Side-chain swaps in a minibinder against a DedA family protein

The target was a DedA family membrane protein from a Bacteroidota bacterium, possibly a single domain of it. Its site was largely helical, combining aliphatic and aromatic surfaces with an arginine-rich stretch that ran into a loop.

Target sequence: MGPYMGEVEWWRYLSVALMSGLKFMVGVGMSVALKLSFWEQFLSTSLGGIGGVVFFTYLGDRVRSWIARWRGRPLVPLSPQWATLWHRYGLWGVAFLTPPILSPPIGTAIALAFGTPRTRIVQRMSLAMVVWGLLFAGAWEGLRKFIPF

Starting binder, 67 residues: EEYYPSSEEFESLAQSLAEAQVSPEGRKEVLAYLADLAEDAEKHIDDDPDAKLVLLFVAFVAPVVEI

A model of the two together, with the target as the first chain:
């Protein structure tokens, strides 16, 4: 169609970004498999993760509101370790567990569940995404000197 | 924007989703719960435009629980 549709590299970045917004560690793994450079990996995973955090914070808030309006209760049993984490470390604990463990949709859901304003969720989790994106991109950059190709 | 305390149901769902990320225990139950939520959203799709957003949430989150 246009001359820009022949640029193979932007599909790689978009794919990594979309996966990072759904499950950050899968996006990181995809960036390694696609042989992205340090900056390509860092920017695509971090910006993708931030996009996911923004999207799922606002989507999760609407889901919370819908459940409150239309659902009675079938409750799933509570898992108190996440409440304990919240009590001890607050939003920062959930935010920094989101990229490596929880994923953007689930980490934002936890923060919403404990009453955090949407803008604060986005602010804290975006910082966590940048920190973890830099850590993984930097770790892979240092590690690749021991791995051929 | 207005802060509301989360419903007990949403709090339970969020905690169960998080637990499914660190343990395979209860993963099937959480996925069944998401399917039930989606069915209820389908019943209300003409009544509340947010029902479409609930379906979208389930569509994204169910695979995340699986992987």
């Amino acid at each position: 169609m246009g001359p820009y549709m022949g640029e193979v590299e932007w599909w790689r970045y978009l794919s990594v970004a979309l996966m990072s917004g759904l499950k950050f560690m899968v996006g990181v793994g995809m960036s390694v498999a696609l042989k992205l450079s340090f900056w390509e990996q860092f920017l695509s995973t971090s910006l993708g993760g931030i996009g996911g955090v923004v999207f799922f914070t606002y989507l999760g808030d609407r889901v919370r509101s819908w459940i409150a309006r239309w659902r009675g209760r079938p409750l799933v049993p509570l898992s108190p370790q996440w409440a304990t984490l919240w009590h001890r470390y607050g939003l920062w604990g959930v935010a920094f567990l989101t990229p490596p463990i929880l994923s953007p949709p689930i980490g934002t859901a936890i923060a919403l569940a404990f009453g955090t304003p949407r803008t604060r969720i986005v602010q804290r989790m975006s910082l966590a995404m940048v920190v973890w994106g830099l850590l993984f991109a930097g770790a892979w950059e240092g590690l690749r000197k021991f791995i051929p190709f | 924007e207005e802060y509301y305390p989360s419903s007990e149901e949403f709090e339970s769902l969020a905690q169960s989703l998080a637990e499914a990320q660190v343990s395979p225990e209860g993963r099937k139950e959480v996925l069944a719960y998401l399917a039930d939520l989606a069915e209820d959203a389908e019943k209300h799709i003409d009544d509340d435009p947010d029902a479409k957003l609930v379906l979208l949430f389930v569509a994204f989150v169910a695979p995340v629980v699986e992987i």

All structures and outcomes were computed predictions, and none was measured. Each step made swaps in the best binder so far, called the template, which stayed the same unless a variant ranked higher.

1. Swapping A to L at position 14, L to M at 17, D to A at 50 and L to H at 56 made the modelled interaction much weaker. No reliable pose emerged. Binder A14 had rested against target A109 and I110, and binder D50 had paired with target R62 and R69. Crowding and lost salt bridges were plausible causes, but neither was isolated.

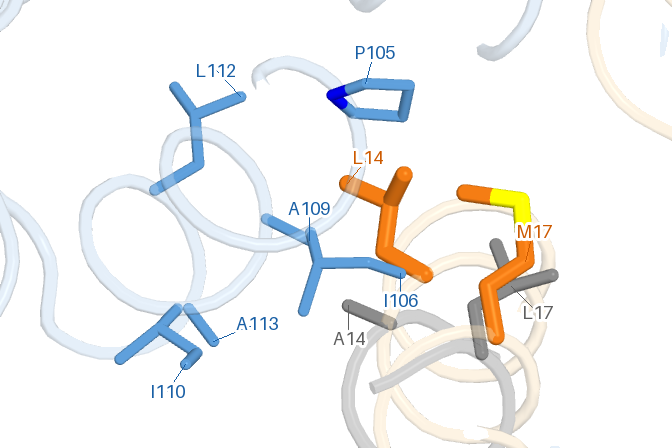
A to L at 14 and L to M at 17 near target I106, A109 and I110, with old side chains gray, new ones orange and target residues blue. Throughout, dashed lines are the polar contacts of just the one model drawn; some don't hold up in repeat predictions, and the text doesn't count them.

2. A variant with E to S at position 8, A to P at 41, L to F at 56 and F to I at 60 ranked far lower. It could not be placed confidently. Proline may have distorted the binder's second helix beside target W66, while isoleucine may have covered target L22, F55 and F56 less well than the ring.

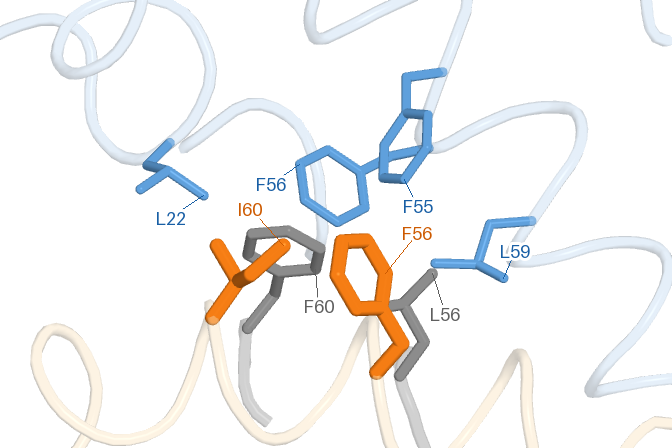
F to I at 60 and L to F at 56, overlaid on the earlier pose near target L22, F55, F56 and L59.

3. Together, Q to A at position 15, V to T at 22, Y to F at 33 and H to N at 44 sharply decreased predicted affinity. Binder positions 15 and 22 both lost target W82, and position 44 lost target W66, suggesting a cost to uncovering these tryptophans.

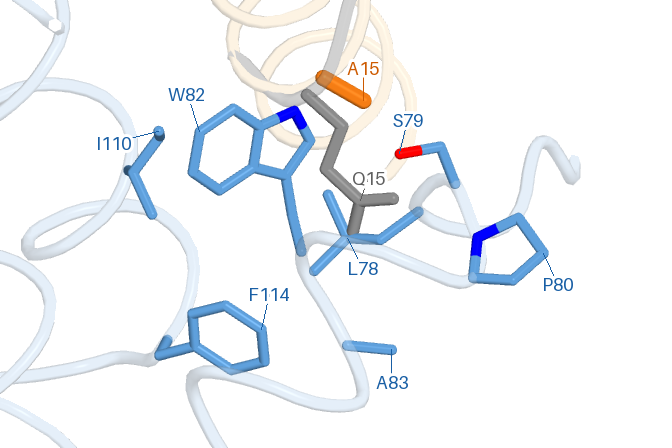
Q to A at 15 near target L78, S79 and W82.

4. F to R at position 10 was predicted to destabilize the complex severely. The ring had lain against target R64, A109, L112 and A113, whereas the variant had no dependable pose. Arginine probably suited neither the nonpolar patch nor its positive neighbour.

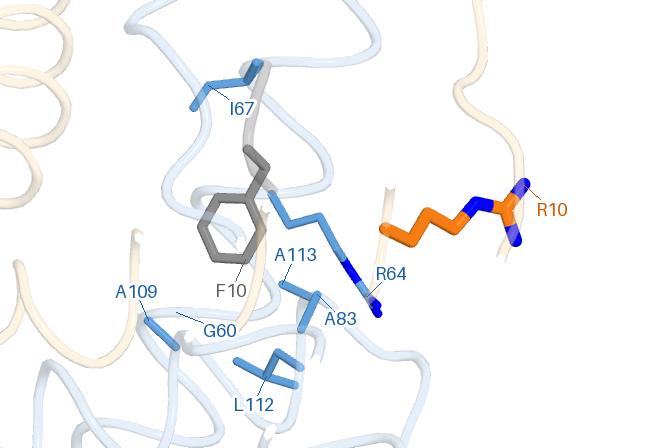
F to R at 10, overlaid on the earlier pose near target R64, L112 and A113.

5. Q to L at position 15 left predicted affinity about unchanged. Leucine kept target W82 and traded a hydrogen bond to the S79 backbone for nonpolar contact with A83 and F114. Binder S6 also lost its hydrogen bonds, so gains and losses may have cancelled.

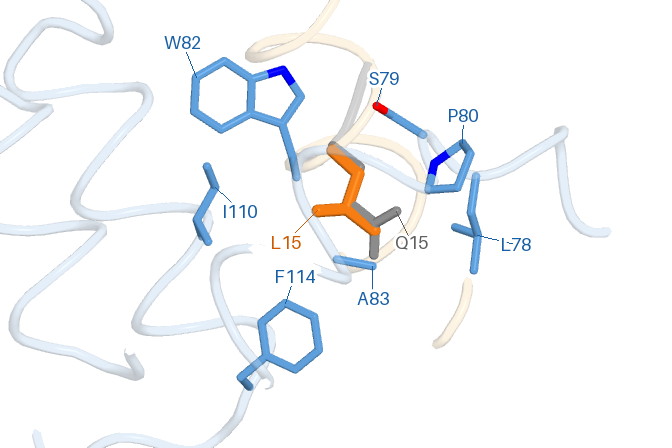
Q to L at 15 near target W82, A83 and F114.

6. With S to W at position 6, the design ranked level with the template. Hydrogen bonds to the backbone of target L112 and A113 gave way to packing against R64 and A68, apparently an even exchange.

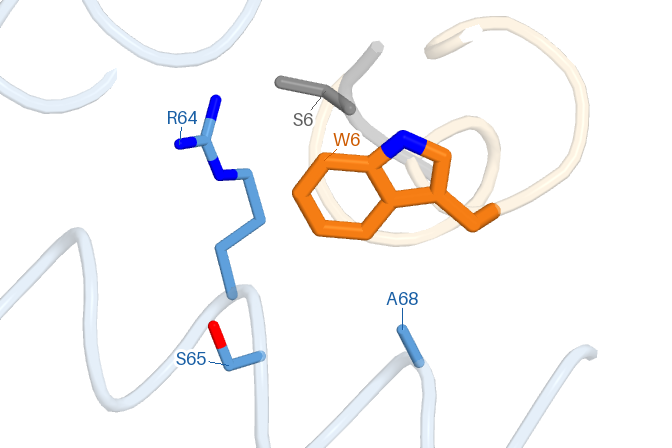
S to W at 6 near target R64 and A68, with the old binder overlaid on the new pose.

7. P to F at position 63 made the modelled interaction stronger. Proline had made no lasting contact, while phenylalanine reached target L22, although binder Q21 lost its hydrogen bond to target K23. Added hydrophobic burial, or relieving the third helix of a proline, could explain the gain. This variant became the template.

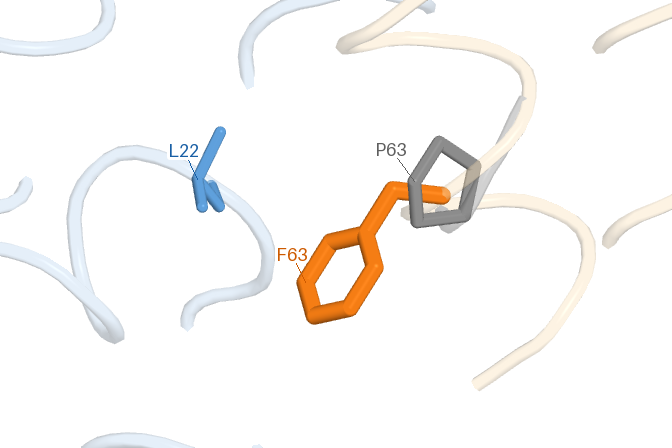
P to F at 63 beside target L22.

8. L to S at position 53 was expected neither to help nor to hurt. Serine kept target R62 but lost L59, which binder L56 then covered, perhaps in compensation.

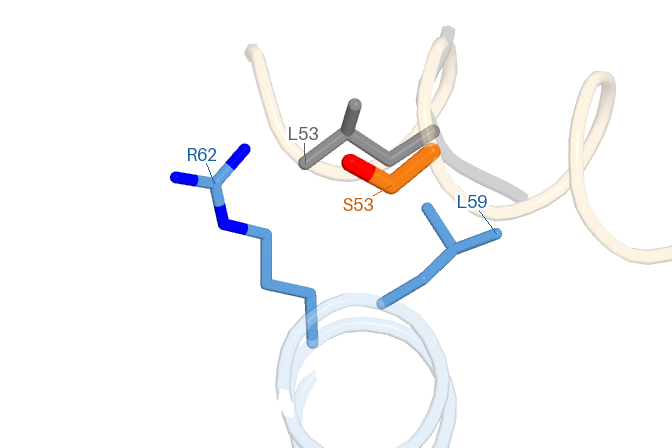
L to S at 53 near target L59 and R62.

9. Swapping S to I at position 6, F to H at 10, and V to F at both 61 and 64 greatly decreased predicted affinity. The pose became uncertain. The swaps removed binder F10's nonpolar ring and added bulk near target P105 and L22, but their effects could not be separated.

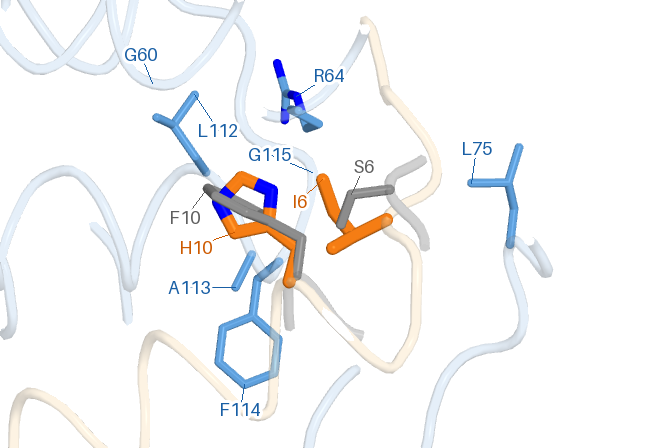
F to H at 10 and S to I at 6 near target R64, L112 and A113.

10. L to W at position 17 ranked far lower. Tryptophan kept target I106 and added A109, but binder Y4 and S6 lost hydrogen bonds to target R64 and A113, respectively. The bulky ring may have shifted the binder's N-terminal region.

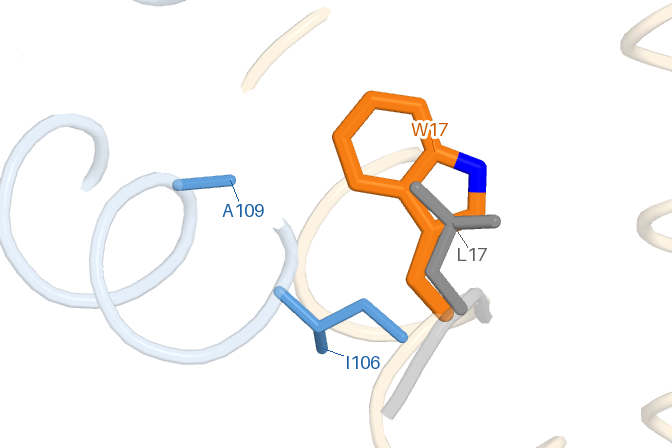
L to W at 17 near target I106 and A109.

11. The combination of Y to W at position 3, E to Q at 9, L to F at 17 and D to E at 47 was expected to hurt badly. Neutral glutamine lost the salt bridge to target R71, and position 47 now only grazed target W70. The new rings touched more target residues, evidently without rescuing the variant.

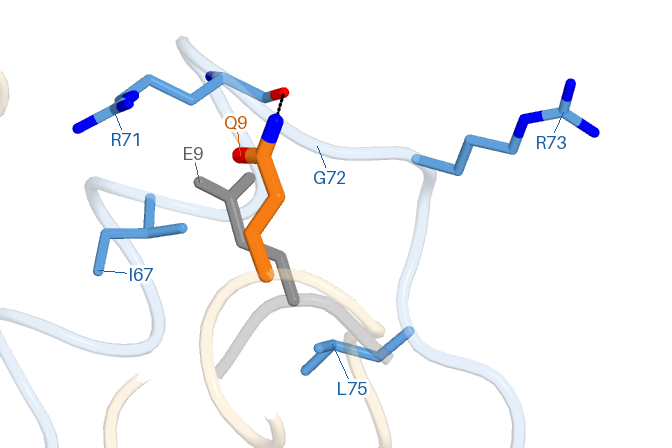
E to Q at 9 near target I67, R71 and R73.

12. After F to H at position 10, the modelled interaction got much weaker. Histidine retained target R64 and A113 and reached I67, but lost A109 and L112. A smaller, more polar ring seemed a poor match for that hydrophobic surface.

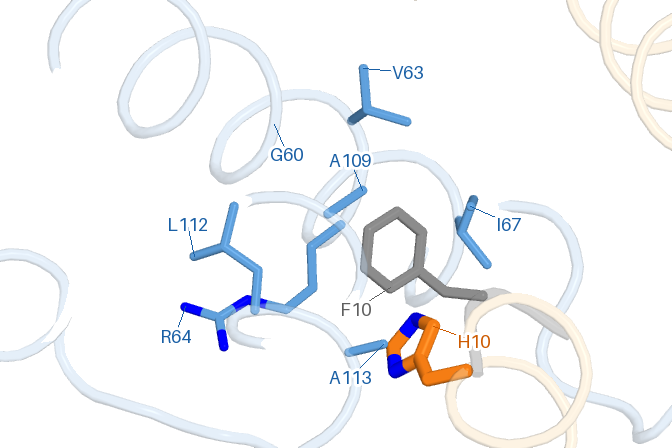
F to H at 10 near target R64, A109, L112 and A113.

13. I to L at position 67 made no clear difference to predicted affinity. The binder's last residue stayed against target K23 and added V26, a contact perhaps too peripheral to matter alone.

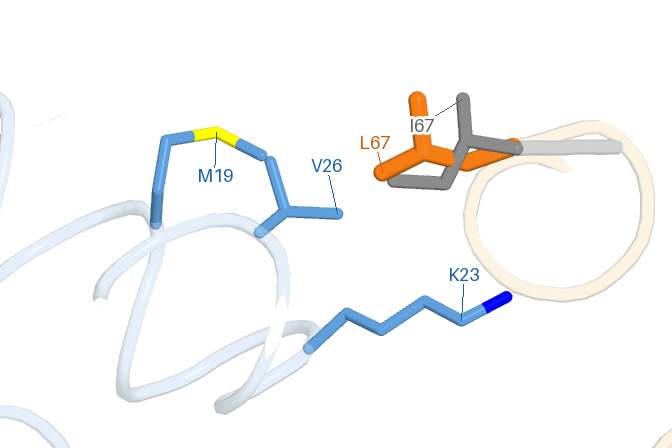
I to L at 67 near target K23 and V26.

14. S to Q at position 7 ranked about the same. Serine had only brushed target I67, and glutamine only brushed A113. Binder Y4 and S6 lost hydrogen bonds without evident cost, so those same losses were unlikely to explain step 10 alone.

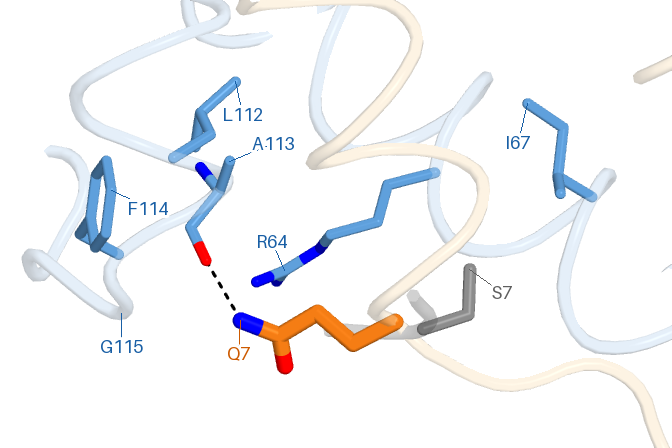
S to Q at 7 near target I67 and A113.

15. With S to T at position 6, the modelled interaction held steady. Threonine still touched target A113 but gave up the hydrogen bond to it and the contact with R64, again suggesting a tolerant binder loop.

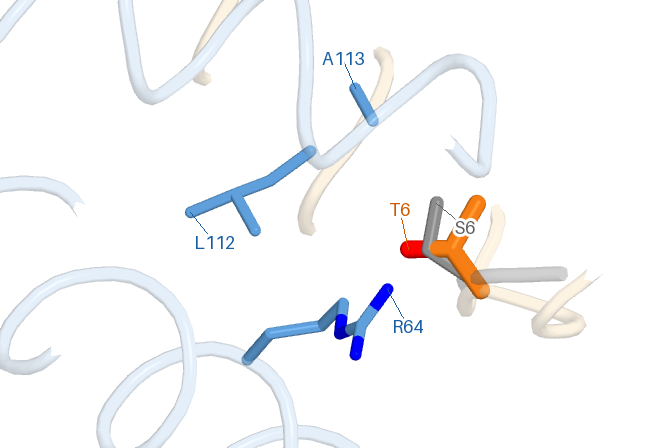
S to T at 6 near target R64, L112 and A113.

16. F to D at position 10 was predicted to destabilize the complex. Like histidine, aspartate lost target A109 and L112, but it formed a salt bridge with R64. That pairing may explain why it cost less than histidine or arginine.

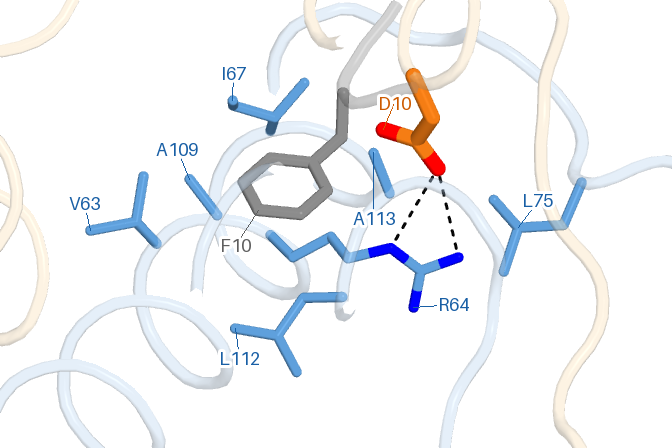
F to D at 10 near target R64, A109 and L112.

17. Swapping V to S at position 22, D to N at 36, L to I at 53 and F to M at 57 weakened the modelled interaction greatly. Binder positions 18 and 22 lost target W82, and position 36 exchanged salt bridges with target R71 and R73 for a hydrogen bond to R71. Positions 53 and 57 kept their partners, making them less obvious causes.

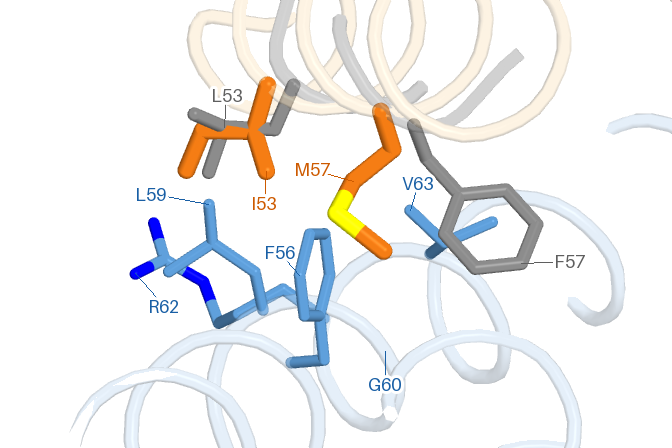
F to M at 57 and L to I at 53 near target F56, L59, R62 and V63.

18. With Q to L at position 15, A to K at 59, V to L at 65 and I to L at 67, predicted affinity increased. Binder L15 settled against target L78, W82, A83 and F114, a hydrophobic patch where the template's glutamine had sat loosely. Binder L67 added target V26, binder Q21 gained a hydrogen bond to the target L102 backbone, and positions 59 and 65 made little or no contact. The swaps at 15 and 67 had each been neutral alone, so no single swap earned the credit. All four entered the template.

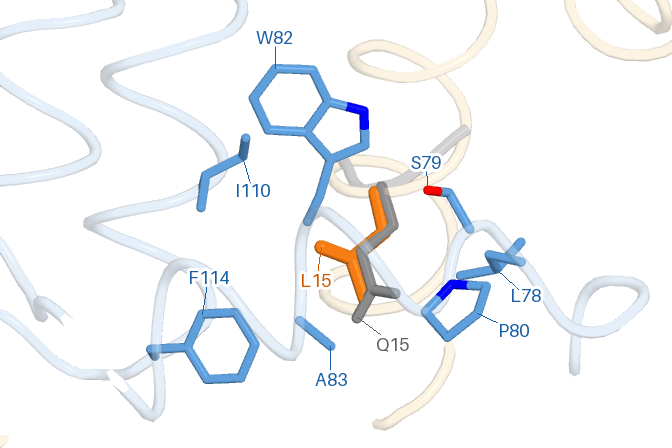
Q to L at 15 near target L78, W82, A83 and F114.

19. A variant with E to D at position 9, L to R at 15, D to N at 47 and L to I at 67 ranked far lower. Arginine left the hydrophobic patch, position 47 lost target W70, and the shorter acid at 9 kept its salt bridge to target R71 but no longer reached R73. Any of these losses could have contributed.

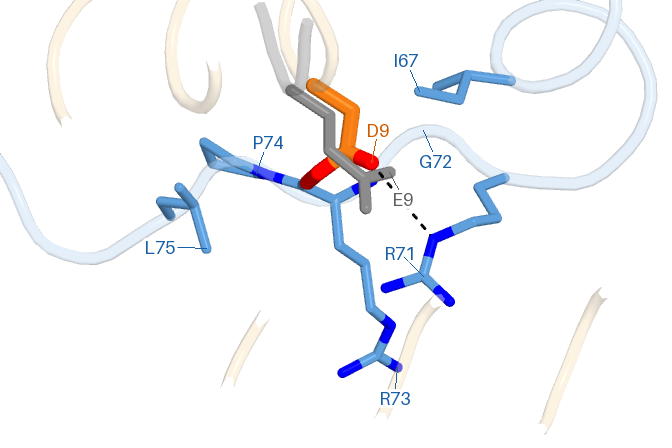
E to D at 9 near target I67, R71 and R73.

The best design came from step 18 and ranked far above the start, with a confidently predicted interface. It carried P to F at position 63, Q to L at 15, A to K at 59, V to L at 65 and I to L at 67.

Final binder: EEYYPSSEEFESLALSLAEAQVSPEGRKEVLAYLADLAEDAEKHIDDDPDAKLVLLFVKFVAFVLEL

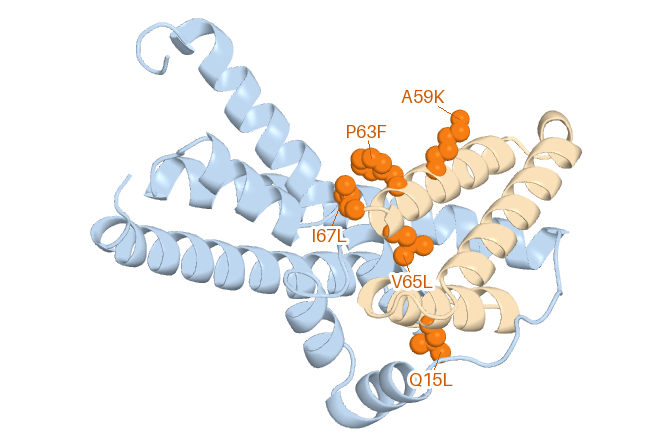
The final complex, with the target pale blue, the binder pale orange and side chains differing from the start as orange spheres.

The predictions favored nonpolar coverage from the binder's first helix: phenylalanine at 10 against target A109, L112 and A113, leucine at 17 against I106, and leucine at 15 with valine at 22 around W82. On the third helix, phenylalanine at 63 joined binder F60 at target L22 and was the only swap predicted to help alone. Acids at binder positions 9, 36, 40, 48 and 50 met the target's arginines, while the second helix covered target W66 and W70, though support for these came only from modelled contacts and combined swaps. Binder positions 6, 7, 53 and 67 tolerated the single swaps tried. The predictions disfavored polar or charged residues at 10, tryptophan at 17 and, less certainly, helical prolines, neutralized acids and swaps that uncovered target W82.